# A helical minibinder against an OmpR family response regulator

A lone tryptophan sits in a loop of the target, a DNA-binding OmpR family response regulator from Alphaproteobacteria. The site also offers a methionine, an isoleucine and a histidine on a helix, along with several acidic loop residues.

Target sequence: MTHALIIDDNMIFSHSVQKRLEGIGFRSFDKTWTEAQALTAADRRNPDLIVIGDDVEEGSALRAAQAITEKVPVPVLMVTADPIRAKLAIEDQGTVKGPFLLNQIEEAVKQARHVSPRSLDE

Starting 66-residue minibinder: SPEEAEIERKKRQLRKTVETVLTGVDEKLKEKYLSMIDEIRSKEDVRAFLAEFRPVFEEHYEPRNQ

A model of the two together, with the target as the first chain:
């Protein structure tokens, strides 16, 4: 079962993210719009992917994603409706990838899911 | 102030969402929620509106109507 946590307060955009993820095999979702909701949802069910939008109160989705990944290392993708933000290709948080446009999310997730473990000699 | 500007930006976003979801679906309900948005003054009011409108969104939002 593949579970995604979406942190974004734009309901139409969050719905679009969910529909795209359903197309690549995600079957269950927590759609949240506050830091507290995201933390509670992750405690109840660990996500396999976190998607944060850029329309949430500045810093709150990123803070939630960082707190969750500290306990459960999962990919974090930032998705935006703004093509200017997507062209800037911000990768300054290390564990957060993006921002991506909505139509780029499938490829971004595939790359995140195909990260191989290190060899057994570790 | 930057906080007031952010609240007004959120209100504009919420109005567009309510209009997208309810125009042509239920005009009386649309007016009710647009009026609630006009009364938003704080981040707490935004959060309360989101919590109240989420089930309406889930019931009525159809991205492509026939």
């Amino acid at each position: 079962m593949t579970h995604a946590l979406i942190i974004d307060d734009n309901m139409i955009f969050s719905h679009s993210v969910q529909k795209r993820l359903e197309g690549i095999g995600f079957r269950s979702f927590d759609k949240t719009w506050t830091e507290a909701q995201a933390l509670t949802a992750a405690d109840r069910r660990n996500p396999d992917l976190i998607v944060i939008g850029d329309d949430v109160e500045e810093g709150s989705a990123l803070r939630a994603a960082q707190a969750i990944t500290e306990k459960v290392p999962v990919p974090v993708l930032m998705v935006t409706a703004d093509p200017i933000r997507a062209k800037l290709a911000i990768e300054d948080q290390g564990t957060v990838k993006g921002p991506f446009l909505l139509n780029q999310i499938e490829e971004a997730v595939k790359q995140a899911r195909h990260v191989s473990p290190r060899s057994l000699d570790e | 102030s930057p906080e007031e500007a952010e609240i007004e930006r959120k209100k504009r976003q919420l109005r567009k969402t309510v209009e997208t979801v309810l125009t042509g679906v239920d005009e009386k309900l649309k007016e009710k929620y647009l009026s609630m948005i006009d009364e938003i003054r704080s981040k707490e009011d935004v959060r309360a509106f989101l919590a109240e409108f989420r089930p309406v969104f889930e019931e009525h939002y159809e991205p492509r109507n026939q």

All structures and outcomes were computed rather than measured, with each substitution judged by a prediction model's score for the interface.

At the start, the binder's helix 1 met target Asp9, Asn10, Ile12 and Asp55. Its helix 3 covered target Met11, Ile12, His15 and Trp33, with salt bridges to Lys31 and Glu57. Each round modified the best design so far and was compared with it; only superior variants were carried forward.

## Round 1: Met36Lys+His60Tyr

Met36Lys+His60Tyr was inferior to the starting design by the score. Neither binder position, 36 in helix 2 or 60 in helix 3, held a steady target contact before or after. The binder adopted a different pose, which the local contacts did not explain.

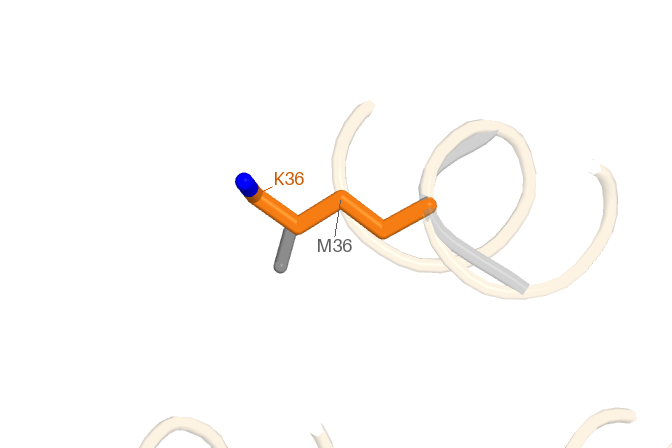
Met36Lys with the old binder laid onto the new pose, the old side chain gray and the new orange; target residues, blue elsewhere, are too distant to appear. Dashes in these pictures mark polar contacts in a single prediction; the text goes by what most predictions agree on, which may be fewer bonds.

## Round 2: Arg47Gln+Arg54Asn

By the score, Arg47Gln+Arg54Asn was far inferior. In helix 3, Arg47 had lain against target Thr34 and paired with Glu57, while Arg54 had covered target Met11 and Trp33, near the like charge of Lys31. The variant could not be placed confidently, perhaps because the amides lacked arginine's reach and charge.

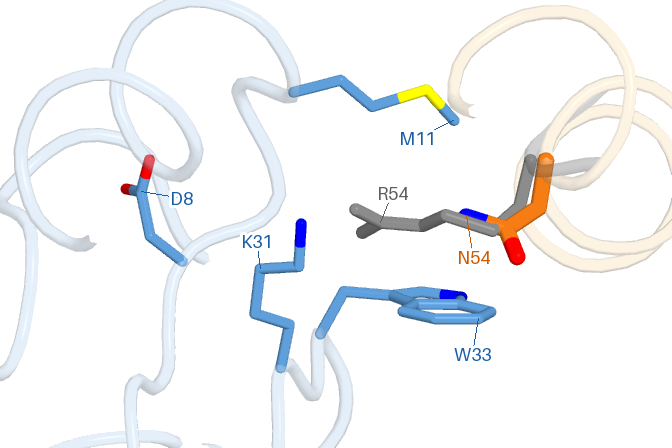
Arg54Asn laid onto the earlier pose, with target Asp8, Met11, Lys31 and Trp33.

## Round 3: Ala51Tyr+Phe57His

Ala51Tyr+Phe57His, both in helix 3, proved far inferior by the score. Ala51 had only grazed target Trp33, whereas Phe57 had nestled against target Met11, Ile12 and His15. No reliable pose emerged. Either the more polar ring at 57 or the bulk at 51 could have been responsible.

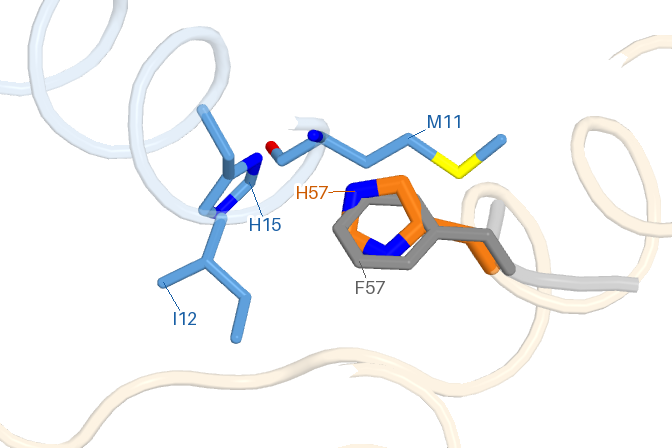
Phe57His with target Met11, Ile12 and His15.

## Round 4: Gln13Met

Gln13Met was superior by the score and was carried forward. The helix 1 glutamine had rested on target Asn10 and hydrogen-bonded to Asp55. Methionine gave up that bond but lay against both Asp9 and Asn10, suggesting that a long, flexible, nonpolar side chain could profitably cover even polar residues.

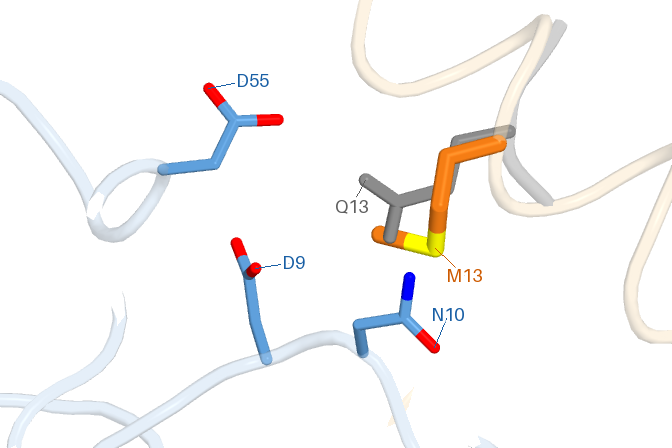
Gln13Met with target Asp9, Asn10 and Asp55.

## Round 5: Arg9Ile+Phe57Trp

The score rated Arg9Ile+Phe57Trp far inferior to the best design so far. In helix 1, Arg9 had paired with target Asp55, though near target Arg85; isoleucine made no lasting contact. Binder Trp57 kept phenylalanine's partners, but binder Lys10 lost its hydrogen bond to the target's Asp55 backbone, and Arg47 its bridge to Glu57. The missing charge or larger ring may have unsettled the interface.

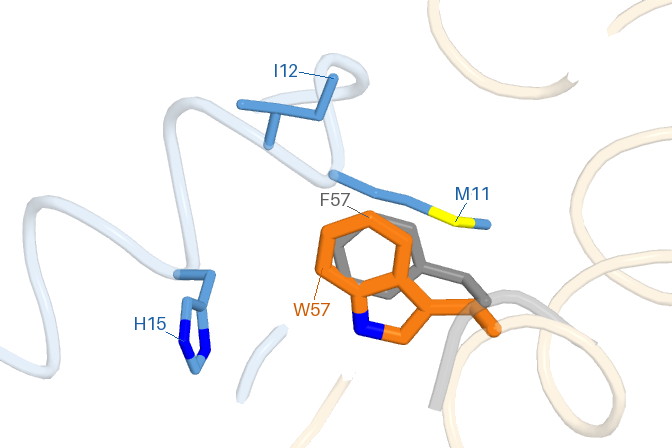
Phe57Trp with target Met11, Ile12 and His15.

## Round 6: Arg9Met+Met13Thr

Arg9Met+Met13Thr came out inferior by the score. Neutral Met9 lost the salt bridge to target Asp55, and short, branched Thr13 merely brushed target Asn10 instead of covering it and Asp9. Either loss along helix 1 could have mattered.

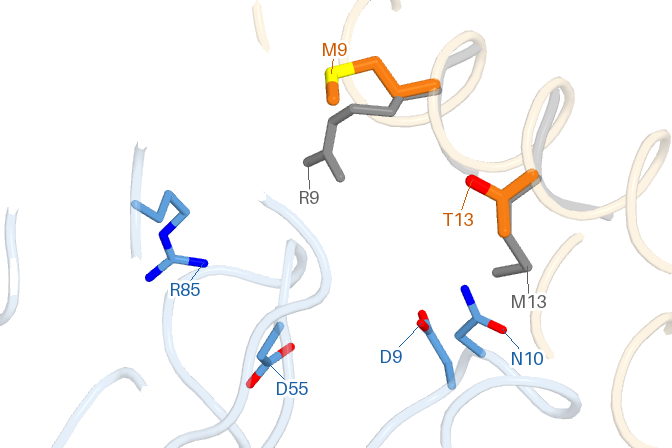
Arg9Met+Met13Thr with target Asp9, Asn10, Asp55 and Arg85.

## Round 7: Met13Asn

On its own, Met13Asn was far inferior by the score. Asparagine scarcely reached target Asn10 and no longer covered Asp9. As with threonine, a short polar side chain seemed unable to span a gap that glutamine and methionine crossed.

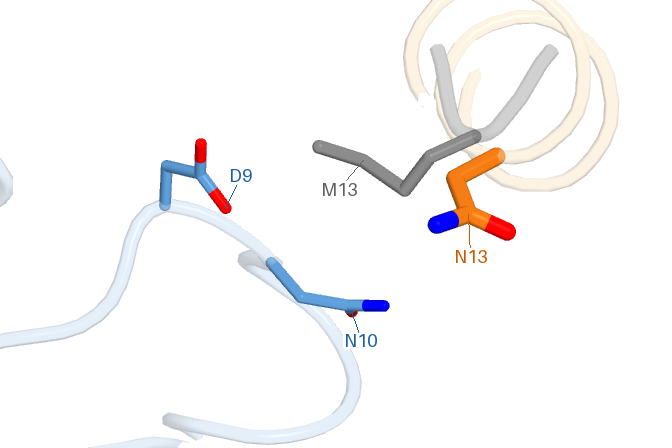
Met13Asn with target Asp9 and Asn10.

## Round 8: Thr17Ser+Tyr61Phe

Thr17Ser+Tyr61Phe gave a far inferior design by the score. Both binder positions came off target Ile12: Ser17 in helix 1 only grazed Met11, and Phe61 in helix 3 retained just His15. Binder Lys10 also lost its backbone hydrogen bond, and Lys43 and Arg47 their salt bridges. Removing only a methyl and a hydroxyl apparently disturbed both helices.

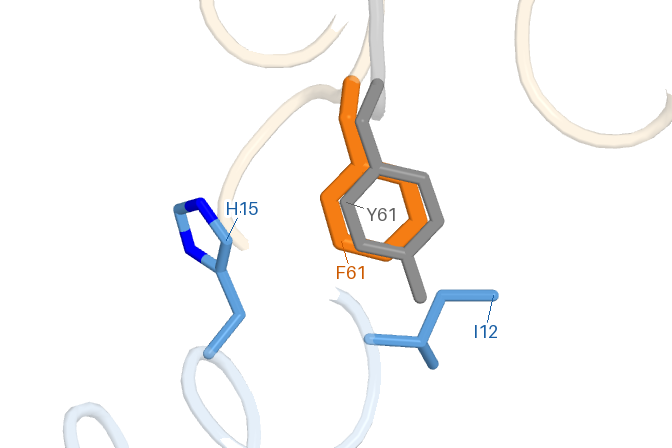
Tyr61Phe with target Ile12 and His15.

## Round 9: Leu50Glu

Leu50Glu was inferior by a wide margin in the score. The helix 3 leucine had packed against target Met11 and Trp33; glutamate made only glancing contact with target Asp9. A carboxylate probably suited neither the nonpolar patch nor its acidic neighbour. Binder Thr17 gained contact with Met11, but the same polar links disappeared as in round 8.

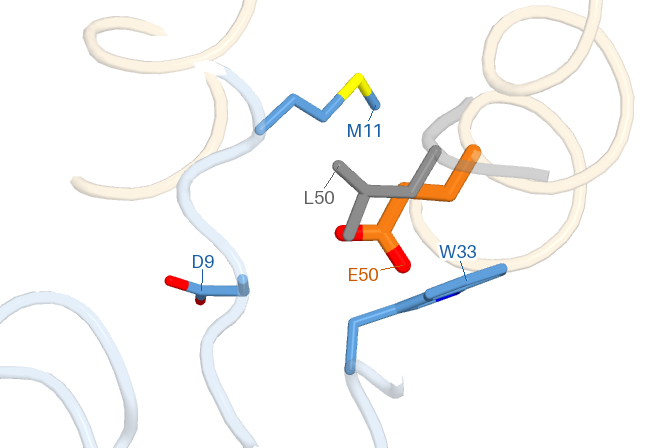
Leu50Glu with target Asp9, Met11 and Trp33.

## Round 10: Lys10Tyr+Lys43Ser

With Lys10Tyr+Lys43Ser, the design was far inferior by the score. Lys10 in helix 1 had paired with target Asp9 and Asp55, and Lys43 in helix 3 with target Glu58. In an altered pose, Tyr10 met target Met11 and Trp33, while Ser43 had no steady partner. The lysines may have helped orient the binder against the acidic loops.

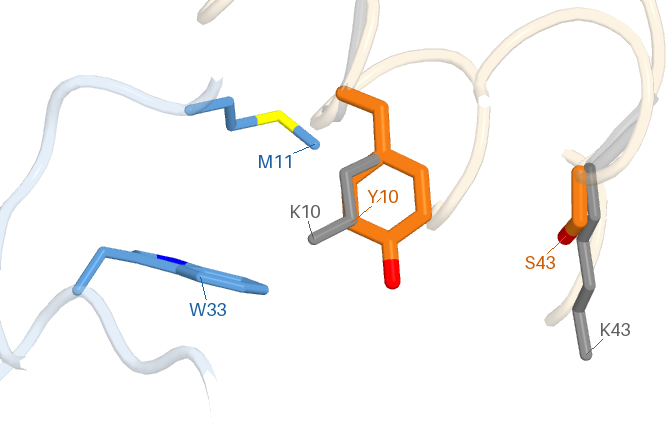
Lys10Tyr+Lys43Ser, the old binder laid onto the new pose, with target Met11 and Trp33.

## Round 11: Phe53Tyr+Gln66Leu

The score placed Phe53Tyr+Gln66Leu as far inferior. In helix 3, Tyr53 pressed against target Met11, which phenylalanine had hardly touched; binder loop position 66 remained without a partner. Binder Leu50 gained contact with target Glu57, but Lys10 lost its backbone hydrogen bond and Lys43 its bridge to target Glu58. Accommodating the hydroxyl may have displaced these links.

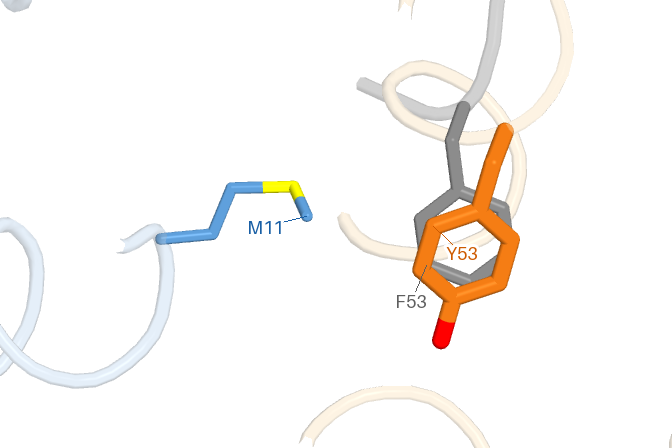
Phe53Tyr with target Met11.

## Round 12: Ala51Asn+Asn65His

Ala51Asn+Asn65His proved superior by the score, and both substitutions joined Gln13Met. Where Ala51 had brushed target Trp33, the new amide hydrogen-bonded to target Gln37. Binder loop position 65 had no steady contact before or after. The added bond was a plausible cause, although neither substitution was tested alone.

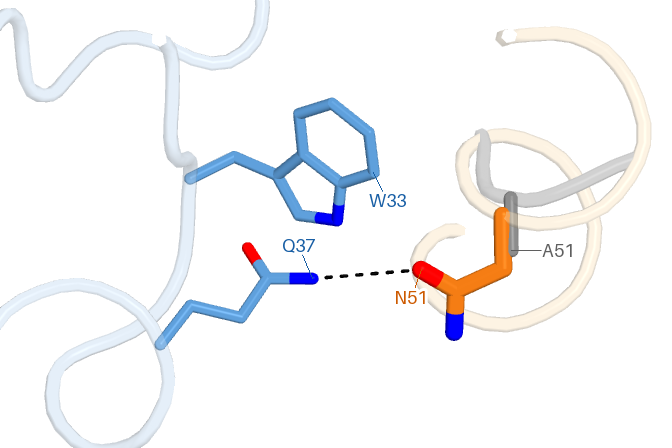
Ala51Asn with target Trp33 and Gln37.

## Round 13: Glu6Thr+Thr23Ser

Glu6Thr+Thr23Ser, superior by the score, became part of the best design so far. Neither binder position, 6 in helix 1 or 23 in a loop, steadily touched the target in either form, but binder Lys10 regained a salt bridge to target Asp55. Removing a nearby negative charge may have favored that pairing indirectly.

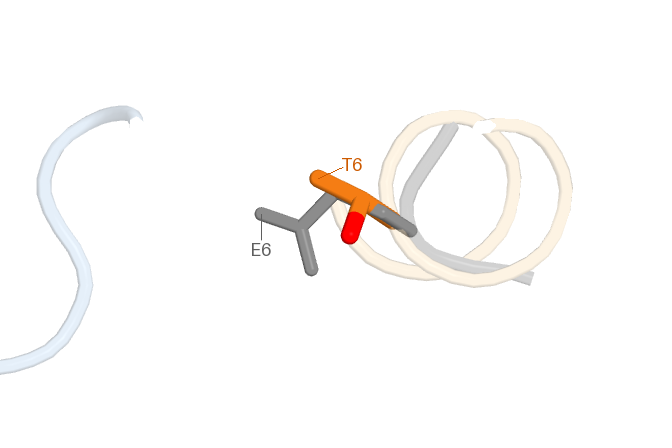
Glu6Thr, with no target residue close enough to be drawn.

## Round 14: Met13His+Thr17Leu

By the score, Met13His+Thr17Leu was inferior. Leu17 added target Met11 to threonine's contact with Ile12, but His13 lost methionine's hold on target Asp9 and Asn10, and binder Lys10 stopped packing against Asp9. The losses along helix 1 seemingly outweighed the extra nonpolar contact.

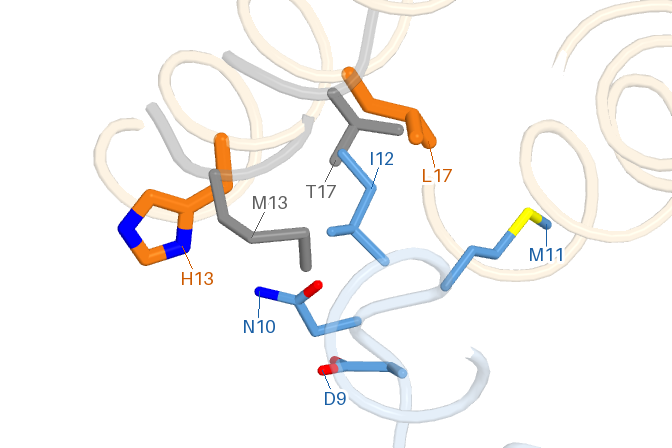
Met13His+Thr17Leu with target Asp9, Asn10, Met11 and Ile12.

## Round 15: Arg9His+Phe57Leu

Arg9His+Phe57Leu turned out far inferior by the score. Binder Arg9 had bridged to target Asp55, and Phe57 had covered target Met11, Ile12 and His15; the variant's placement was uncertain. Histidine is shorter than arginine and mostly neutral, and leucine lacks a broad ring, so either could have contributed.

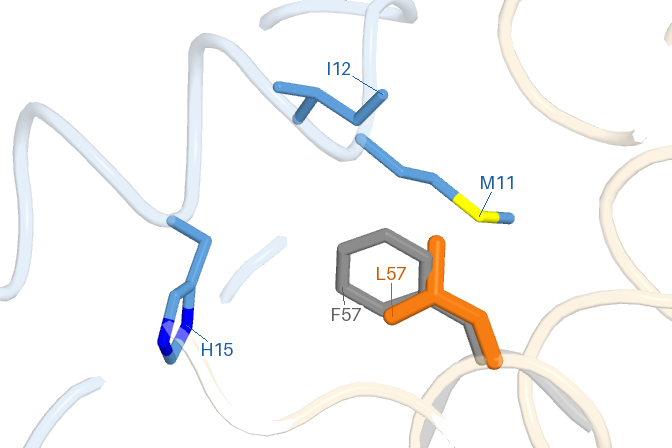
Phe57Leu laid onto the earlier pose, with target Met11, Ile12 and His15.

## Round 16: Thr20Ser+Arg54Glu

Thr20Ser+Arg54Glu was greatly inferior by the score. Thr20 in helix 1 had touched target Ile12, while Arg54 had lain on target Trp33 and hydrogen-bonded to the Lys31 backbone. No dependable pose remained. Although glutamate might have complemented Lys31's charge, losing arginine's long side chain or threonine's methyl probably mattered more.

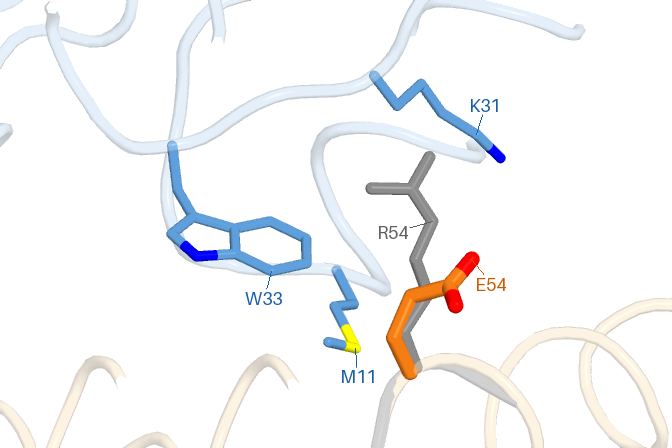
Arg54Glu laid onto the earlier pose, with target Met11, Lys31 and Trp33.

## Round 17: Phe57Gln+Glu62Ser

The score judged Phe57Gln+Glu62Ser far inferior. Helix 3 gave up its ring over target Met11, Ile12 and His15, along with a glutamate that had rested on His15 and paired with target Lys31. The prediction found no convincing arrangement, consistent with a need for the ring, the charge or both.

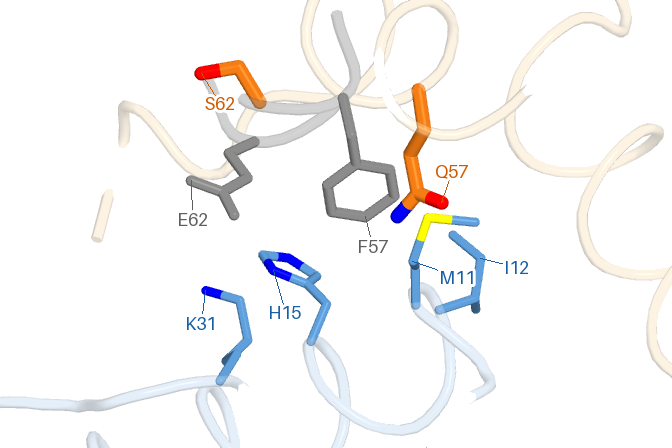
Phe57Gln+Glu62Ser with target Met11, Ile12, His15 and Lys31.

## Round 18: Thr17Ser+Asn51Lys

Thr17Ser+Asn51Lys was far inferior by the score. Unlike threonine, which sat against target Ile12, Ser17 only skimmed it and Asn10, and Lys51 lost the bond to target Gln37. Binder Leu50, Phe53 and Arg54 gained packing while Lys10 and Lys43 lost contacts, suggesting an unfavorable shift across the site.

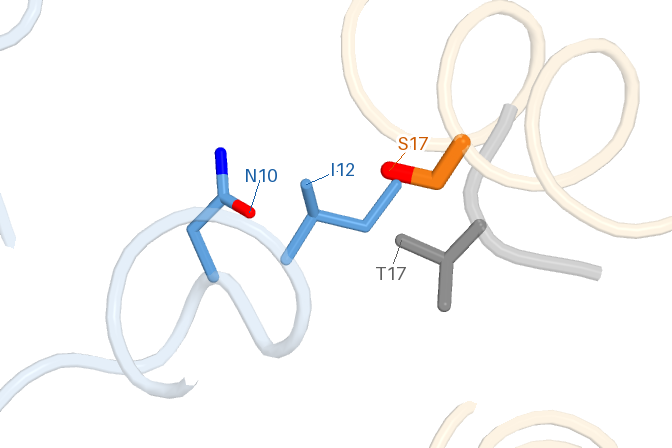
Thr17Ser with target Asn10 and Ile12.

## The final design: Glu6Thr+Gln13Met+Thr23Ser+Ala51Asn+Asn65His

The best design overall came from round 13. It was far superior to the start by the score, and its interface was predicted with confidence.

Final sequence: SPEEATIERKKRMLRKTVETVLSGVDEKLKEKYLSMIDEIRSKEDVRAFLNEFRPVFEEHYEPRHQ

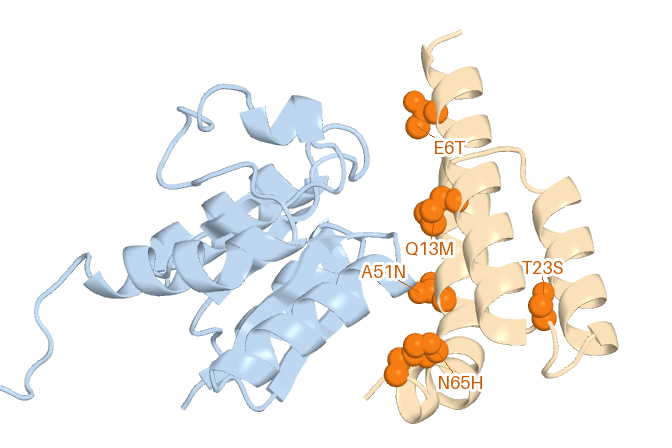
The final complex, target pale blue and binder pale orange, with side chains that differ from the start as orange spheres.

## What the predictions favored

At the centre, the predictions favored nonpolar cover for target Met11, Ile12, His15 and Trp33. The binder supplied it through Leu50, Phe57, Tyr61 and the long side chain of Arg54, with Thr17 and Thr20 against Ile12. Methionine was the best residue tried at binder position 13, reaching target Asp9 and Asn10.

Around this centre, they favored complementary polar groups: binder Arg9 and Lys10 facing the target's Asp9 and Asp55, Lys43 and Arg47 facing its Glu57 and Glu58, Glu62 facing its Lys31, and an amide at 51 facing its Gln37.

The clearest things to avoid, each tested alone, were glutamate at binder position 50 and asparagine at 13. The predictions also disfavored every variant that replaced Phe57, trimmed Thr17 or Thr20 to serine, or removed a positive charge from the interface, although those substitutions always came paired with another.